# Swapping side chains on a minibinder for hupR1

The target is the hydrogenase transcriptional regulatory protein hupR1, from Planctomycetia.

Target sequence: MNTPAKPTVLLVDDEPNLLHSLAREWRKQPFVTLTARSAEEAVAVLKAHAVQLVVTDECMVGMRGSELVTWIAEHYPNVIRIVLTGQPSIPAMQTAINHGGVFRYFTKPTSAEALATAILEGLQLPSTSTSTC

Starting minibinder: SNLSAEELAIKIILLINNFGLLPLKKGSPKWREYKSIQRELKAEFKLMSKKDKKEIVRLVIETFKGAKGYEKIIKKEKKELMGINQ

Co-folded model of the target and the binder:
């Protein structure tokens, strides 16, 4: 078997329109996108699937993204963690960075291309455009 | 209008987290993006009061206190961005 399986990325956000938009934008990327609408659903996906990278919103009902990435760091330390938020705050950033060991922290709005580039960097995969001028 | 100390601290933290552990090759597009942001934040930092500068430094250090691998990059940004010789 000479065709490696695509890595799996889990996108966590309680806004379904954002999930659908980003998943659609990433259809041609060298990774598979799964979605979850809450931290609880994200945990269920992590238990059921081999996920390599999580992108989570910070501001979710129930468990926040900074708390989710802290939990992932403890239970799935090899899963790469990215946080995306419309409202960055020092306490949330301190939790995500100090305890969650996040790979990248983005503010909204962030383009689907910029996020995909960060995902590819975290997965150690080449981007579609790696050349410099 | 001027950024608050907290707002500037957030931007500096984002710079360090998103670029600080990357193997940035001088002159690359990613390196140029980093330097452009660093220059803007340095200019804003210079405009802060002595009190606000101290608060920004404290917030940045505290945010990375438990983050493995950031010690060298924090020292670098204290010198380059925040003008603190250590």
């Amino acid at each position: 078997m000479n065709t490696p399986a695509k890595p799996t990325v889990l996108l966590v956000d309680d806004e379904p329109n954002l999930l659908h938009s980003l998943a659609r934008e990433w259809r041609k990327q060298p990774f598979v996108t799964l979605t979850a609408r809450s931290a609880e659903e994200a945990v269920a996906v992590l238990k059921a699937h081999a996920v390599q990278l999580v992108v989570t919103d910070e501001c979710m009902v129930g468990m926040r993204g900074s708390e989710l990435v802290t939990w992932i760091a403890e239970h799935y330390p090899n899963v790469i963690r990215i946080v995306l938020t419309g409202q960055p705050s020092i306490p949330a950033m301190q939790t995500a960075i100090n305890h969650g060991g996040v790979f990248r922290y983005f503010t909204k709005p962030t383009s689907a291309e910029a996020l995909a580039t960060a995902i590819l960097e975290g997965l150690q995969l080449p981007s579609t455009s790696t050349s410099t001028c | 209008s001027n950024l608050s100390a907290e707002e500037l601290a957030i931007k500096i933290i984002l710079l360090i987290n998103n670029f600080g552990l990357l193997p940035l090759k001088k002159g690359s597009p990613k390196w140029r993006e980093y330097k452009s942001i660093q220059r803007e934040l340095k200019a804003e930092f210079k405009l802060m009061s002595k009190k606000d500068k101290k608060e920004i430094v404290r917030l940045v250090i505290e945010t990375f206190k438990g983050a493995k691998g950031y010690e060298k990059i924090i020292k670098k940004e204290k010198k380059e961005l925040m003008g603190i010789n250590q």

All structures and outcomes here are computed predictions rather than measurements, so real binding may differ.

## Step 1: I13Y+F64S+K65L

With I13Y+F64S+K65L, the design is a far poorer predicted binder than the starting baseline. Originally, binder Ile13 rests against target Met93, and binder Phe64 against target Ile97, while position 65 only grazes the target. The variant cannot be placed reliably. Crowding at 13 or lost hydrophobic surface at 64 could be responsible.

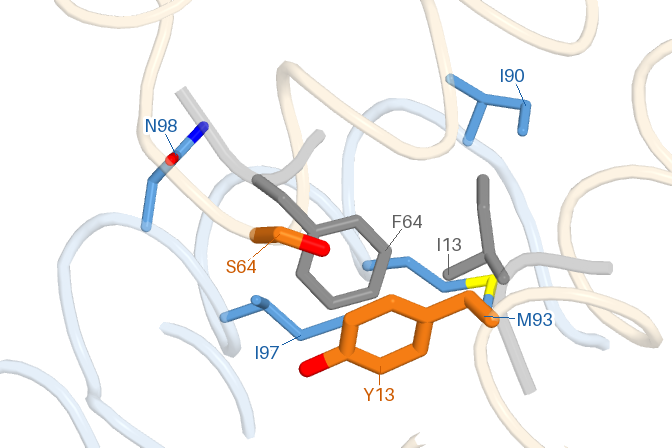
I13Y+F64S overlaid on the baseline pose near target Met93 and Ile97, with old side chains gray, new ones orange and target residues blue. Each close-up shows one of several predicted models, with close polar atoms joined by dashes; the text goes by what most predictions agree on, which may be fewer bonds.

## Step 2: I10Y+R32L+Y70Q

I10Y+R32L+Y70Q scores below the baseline. In the binder's first helix, Tyr10 keeps isoleucine's contacts with target Pro88, Ile90 and Met93, reaches Tyr105 and hydrogen-bonds to Thr107. However, binder Asn17 loses its hydrogen bond to the target's Tyr105 backbone, perhaps because the ring shifts the helix. The other swapped positions have little or no target contact.

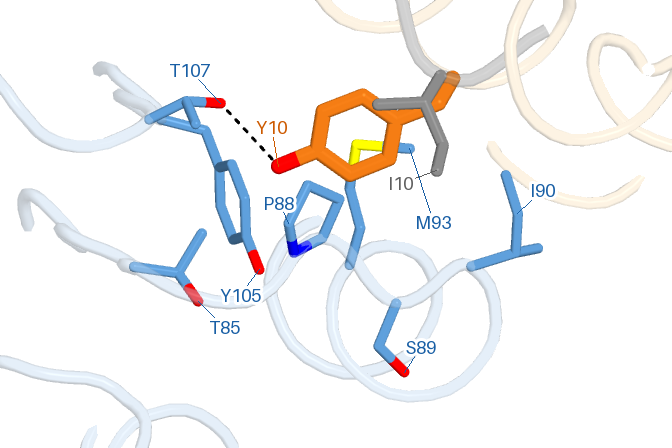
I10Y among target Pro88, Ile90, Met93, Tyr105 and Thr107.

## Step 3: L22P+F64Y

The prediction for L22P+F64Y is level with the baseline. Binder Tyr64 covers target Ile97 as phenylalanine does, suggesting that either ring suits it. Proline in the binder's loop largely gives up leucine's contact with target Arg104, though new backbone hydrogen bonds to that arginine may compensate.

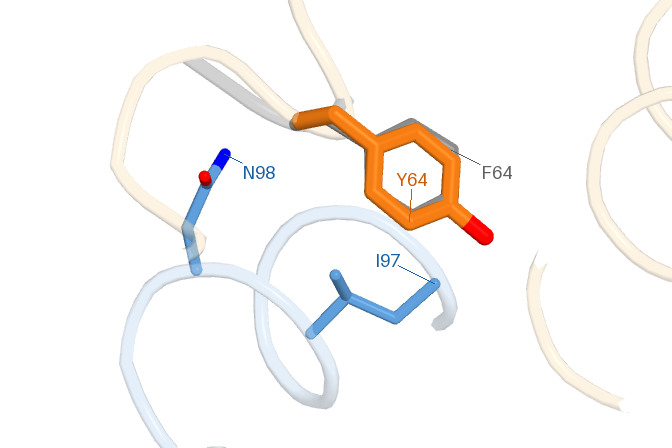
F64Y beside target Ile97 and Asn98.

## Step 4: L14M+K25G+L81F

L14M+K25G+L81F leaves predicted binding about the same. Binder Leu14 touches target Met93 and Tyr105, whereas the longer methionine lies along the target strand at Tyr105, Phe106 and Thr107. Binder Asn17 loses its hydrogen bond to that strand, so this may be an even trade. Neither other swap makes lasting target contact.

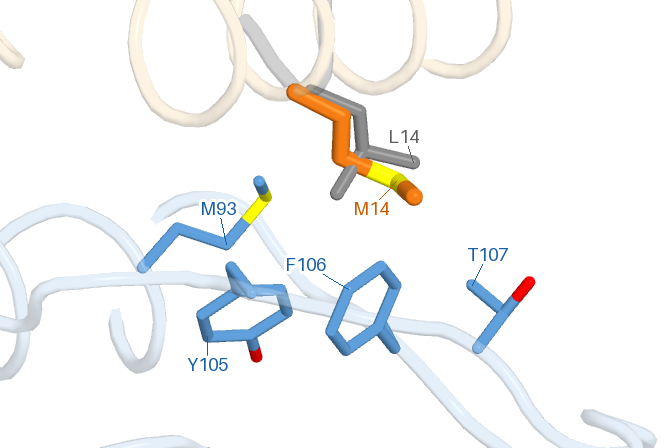
L14M near target Met93, Tyr105, Phe106 and Thr107.

## Step 5: E62D+K65D

By the model, E62D+K65D is about as likely to bind as the baseline. Binder position 62 keeps its hydrogen bond to target Asn98, which uses the binder's backbone and so need not depend on side-chain length. Position 65 only brushes that asparagine, whichever charge it carries.

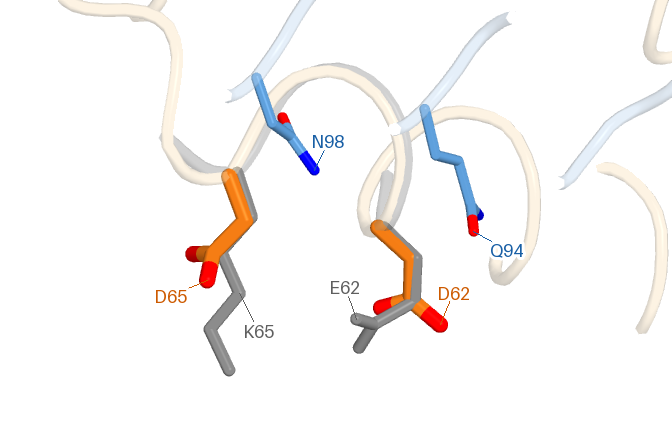
E62D+K65D near target Gln94 and Asn98.

## Step 6: L22E+L59V+F64R

L22E+L59V+F64R is predicted to destabilize the complex. Binder Val59 still meets target Ile90, but position 22 lets go of target Arg104, and arginine at 64 scarcely reaches target Ile97. A charged group is probably a poor replacement for a ring against this hydrophobic residue. Hydrogen bonds from binder Asn17 and Gly66 also disappear.

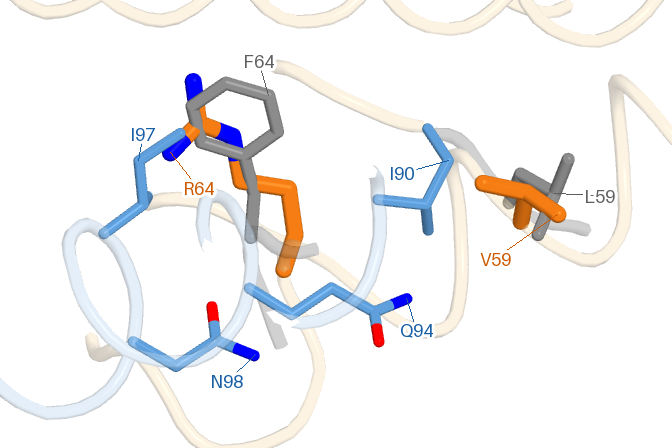
L59V+F64R facing target Ile90, Gln94, Ile97 and Asn98.

## Step 7: I13M+T63Y

I13M+T63Y comes out far behind in the prediction. In the baseline, binder Ile13 meets target Met93, and the small binder Thr63 sits against target Gln94 and Ile97. Tyrosine may be too bulky where these helices meet, but without a dependable bound structure neither swap can be singled out.

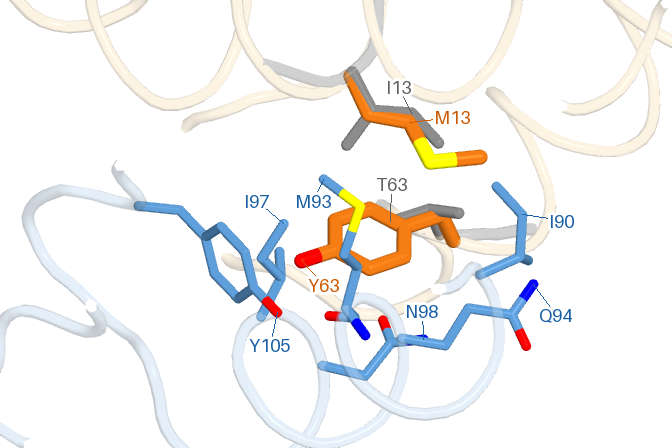
I13M+T63Y overlaid on the baseline pose near target Met93, Gln94 and Ile97.

## Step 8: A9L+L14M+A67R

A9L+L14M+A67R gives a better predicted binder and becomes the baseline. Binder Leu9 settles against target Ile90, which alanine hardly reaches. In the binder's loop, Arg67 turns a glancing contact into hydrogen bonds with the backbone of target Ile97 and Val102, and leans on Ile97 and Gly101.

Binder Met14 again follows the target strand, while Asn17 loses its hydrogen bond and Glu6 and Leu22 lose their packing. Since L14M brings no net gain in step 4, the other two swaps look the likelier contributors, though neither is tested alone.

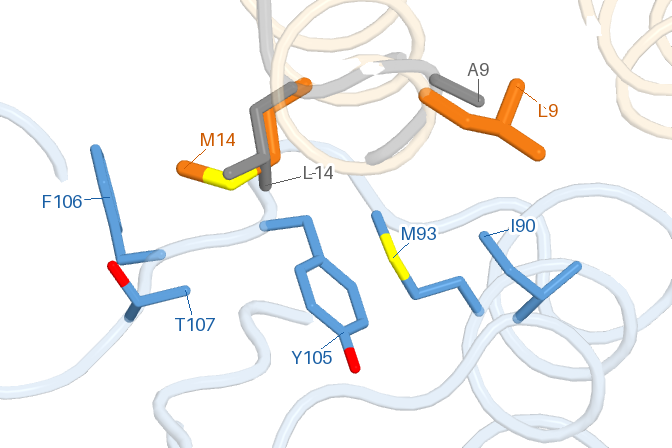
A9L+L14M with target Ile90, Met93, Tyr105, Phe106 and Thr107.

## Step 9: M14Y+L59Q

The model finds M14Y+L59Q much less likely to bind than the new baseline. Tyrosine at 14 keeps target Tyr105 but drops Phe106 and Thr107, and binder Asn18 loses its backbone hydrogen bond to target Arg104. Binder Gln59 gains a hydrogen bond to target Gln94, apparently too little to offset the disruption along the strand.

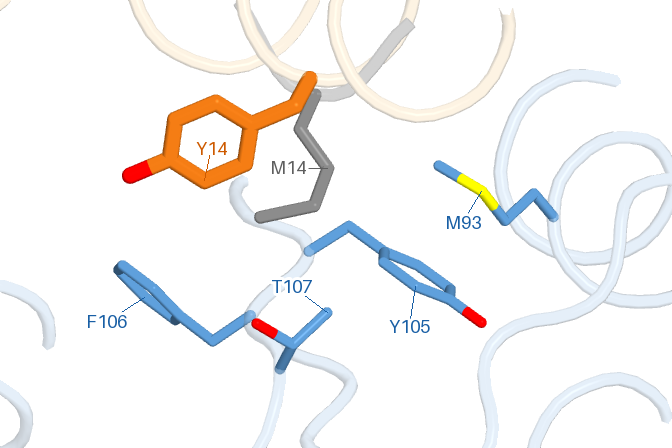
M14Y beside target Met93, Tyr105, Phe106 and Thr107.

## Step 10: I10M+K30E

I10M+K30E scores about even with the baseline. Methionine at 10 retains isoleucine's hydrophobic contacts and adds target Ser89. K30E replaces a salt bridge to target Glu121 with two neighboring negative charges. Either that bridge matters little, or gains such as new hydrogen bonds from binder Asn17 and Thr63 mask its loss.

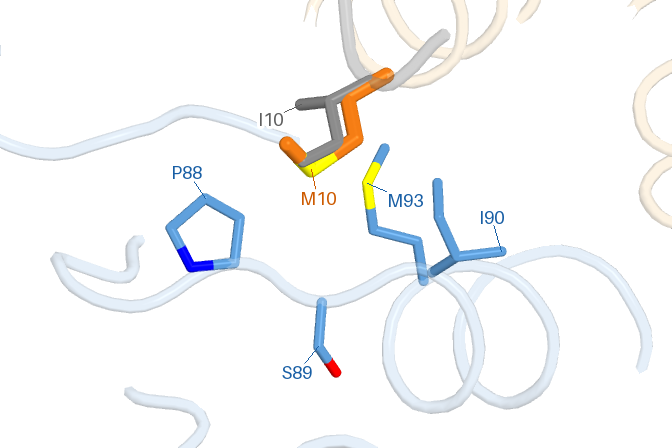
I10M against target Pro88, Ser89, Ile90 and Met93.

## Step 11: L9D+L59T+T63Y

L9D+L59T+T63Y is predicted to destabilize the complex severely, and no trustworthy arrangement emerges. L9D puts a charge where leucine covers target Ile90, while L59T alters a marginal contact with target Gln94. T63Y again accompanies a large drop, which fits crowding near target Gln94 and Ile97 without proving it.

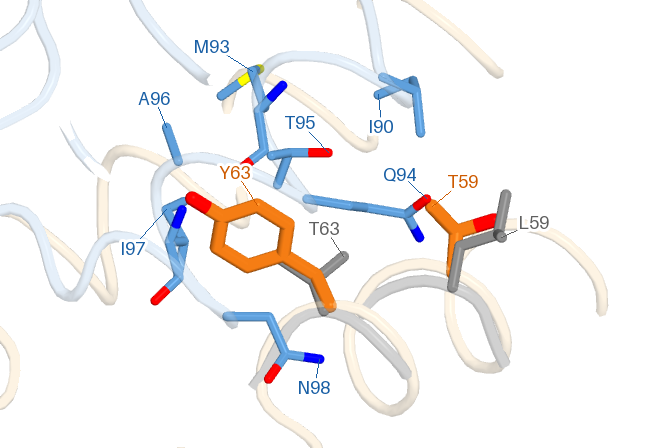
L59T+T63Y overlaid on the baseline pose near target Ile90, Gln94 and Ile97.

## Step 12: M14F+L59Q

M14F+L59Q yields a poorer predicted binder. Phenylalanine at 14 keeps target Tyr105 and Thr107 and adds Pro88 and Met93, but leaves Phe106. As in step 9, binder Gln59 bonds to target Gln94, and binder Asn18 loses its bond to target Arg104. The two variants differ only by tyrosine's hydroxyl, so the milder drop here suggests that group is poorly accommodated.

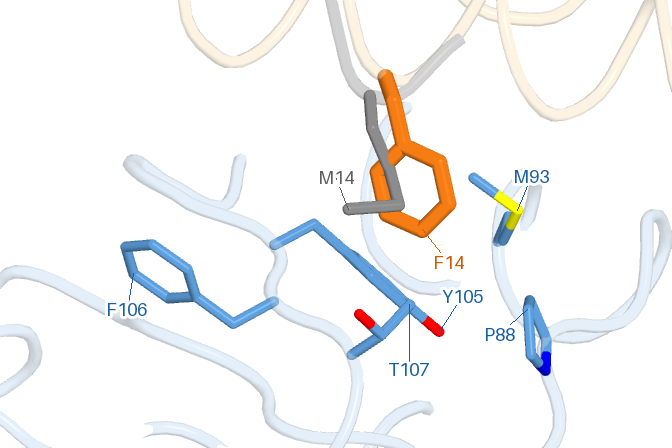
M14F among target Pro88, Met93, Tyr105, Phe106 and Thr107.

## Step 13: N17I+T63S

N17I+T63S comes out ahead in the prediction and is carried forward. Serine at 63 sheds threonine's packing, keeps the hydrogen bond to target Gln94 and adds one from its backbone to target Asn98. Binder Lys65 gains a similar backbone bond, so the smaller side chain may let this segment settle closer. Binder Ile17 leaves target Ile97 and only skims Val102 through Tyr105; its contacts do not explain the gain.

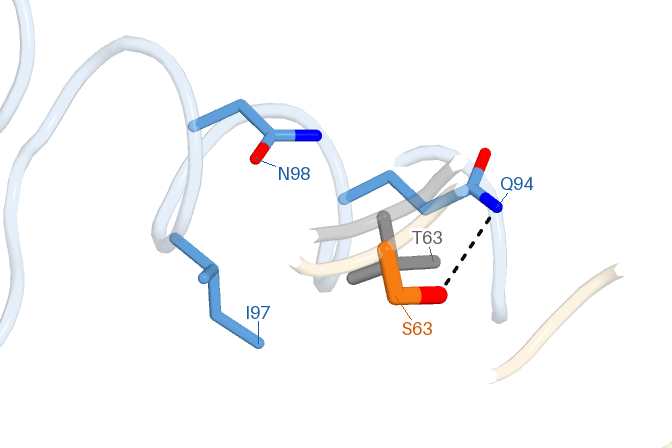
T63S beside target Gln94, Ile97 and Asn98.

## Step 14: E6V+I17R+K65R

E6V+I17R+K65R scores far below the updated baseline. Beforehand, binder Glu6 grazes target Ile90, binder Ile17 lies near target Arg104, and binder Lys65 bonds through its backbone to target Asn98. Arginine at 17 might bring crowding and charge repulsion, but the variant's placement is too uncertain to tell.

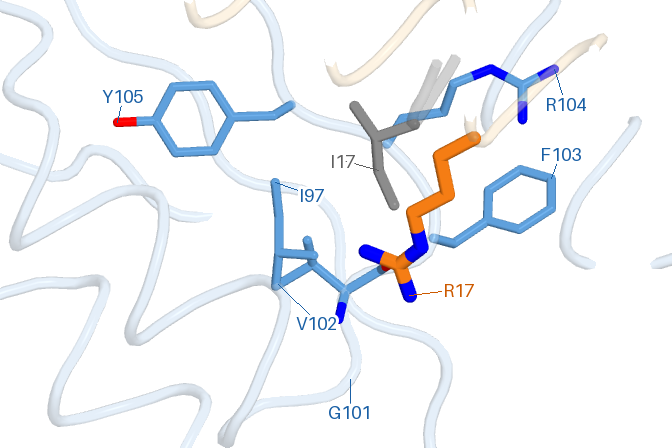
I17R near target Ile97, Val102, Phe103, Arg104 and Tyr105.

## Step 15: M14L+N18W

With M14L+N18W, binding is far less likely, by the model. Binder Asn18 hydrogen-bonds to target Arg104 and the Tyr105 backbone. Tryptophan lies against target Arg104 and Phe106 but makes neither bond, plausibly a costly trade at a strand edge. Meanwhile, leucine at 14 retreats from target Phe106 and Thr107 to Met93 and Tyr105.

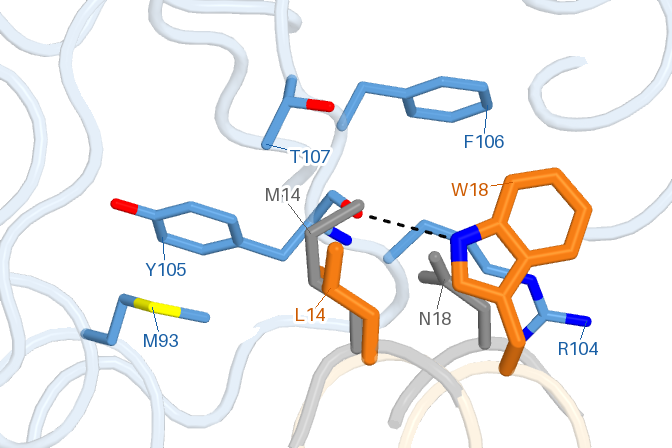
M14L+N18W with target Met93 and Arg104 through Thr107.

## Step 16: N18D+G66F

N18D+G66F falls behind the baseline in the prediction. Aspartate matches asparagine's size but its side chain cannot donate a hydrogen bond, which may explain why binder Asp18 almost releases target Arg104 and Tyr105. Binder Phe66 keeps glycine's backbone bond to target Asn98 and adds packing on Asn98 and His99.

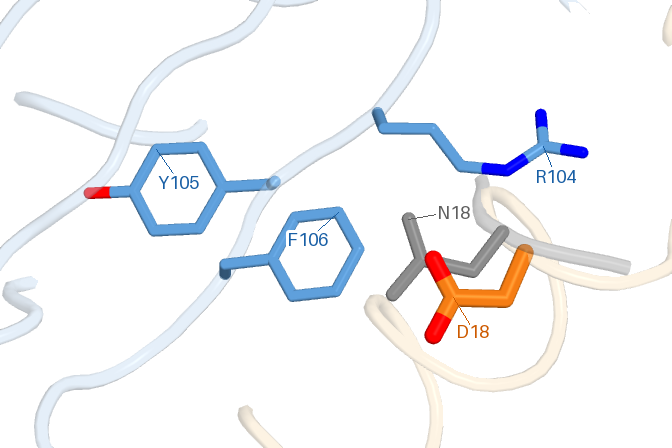
N18D beside target Arg104, Tyr105 and Phe106.

## Step 17: I10L+I13V+N18F

I10L+I13V+N18F makes a much poorer predicted binder, with no convincing bound position. The first two swaps reshape side chains that share target Met93. The third removes the amide that bonds to the target strand, a likely factor given the other variants at 18.

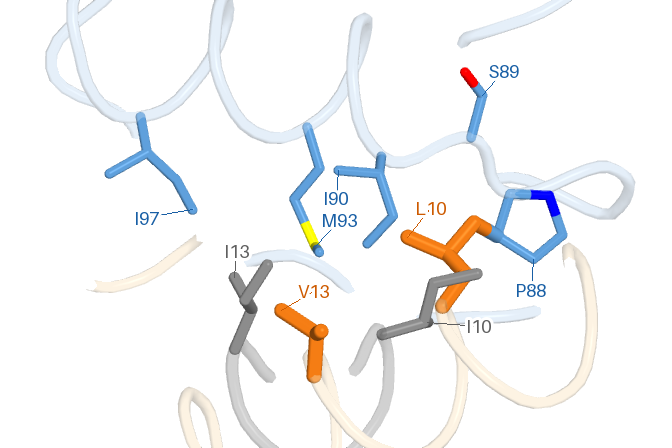
I10L+I13V near target Pro88, Ile90, Met93 and Ile97.

## Step 18: I13L+S63H

I13L+S63H is predicted to destabilize the complex. Leucine at 13 still contacts target Met93. Histidine at 63 bonds to the backbone of target Ile90 and Gln94 and presses against Met93, Gln94 and Ile97. Yet binder positions 63 and 65 both lose their backbone bonds to target Asn98, perhaps because the ring props that segment away.

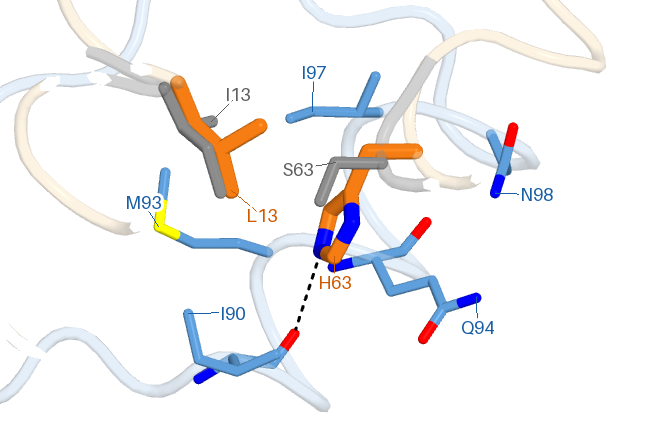
I13L+S63H facing target Ile90, Met93, Gln94, Ile97 and Asn98.

## What hupR1 wants from a binder

The best design comes from step 13. It carries A9L+L14M+N17I+T63S+A67R and is a far better predicted binder than the start, with a confidently modelled interface.

Final sequence: SNLSAEELLIKIIMLIINFGLLPLKKGSPKWREYKSIQRELKAEFKLMSKKDKKEIVRLVIESFKGRKGYEKIIKKEKKELMGINQ

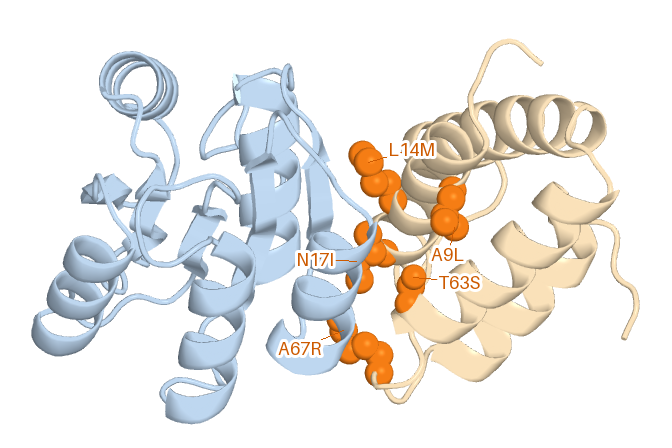
The whole final complex, with the target pale blue, the binder pale orange and side chains changed from the start as orange spheres.

The predictions favor aliphatic side chains at binder positions 9, 10 and 13, covering target Pro88, Ile90 and Met93. Along the target strand from Arg104 to Thr107, they favor a flexible methionine at 14 and a hydrogen-bonding asparagine at 18.

Around target Gln94, Ile97 and Asn98, the preferred binder has a small serine at 63, an aromatic ring at 64 and an arginine at 67 that reaches the target's backbone. The binder's own backbone at 62, 63, 65 and 66 holds target Asn98.

Because the swaps come in groups, individual effects remain inferences. Still, the predictions argue against rings at 14, 18 or 63, charges at 9 or 64, and any replacement tried for binder Asn18. Extra contact from a bulky side chain repeatedly fails to help when existing backbone hydrogen bonds are lost.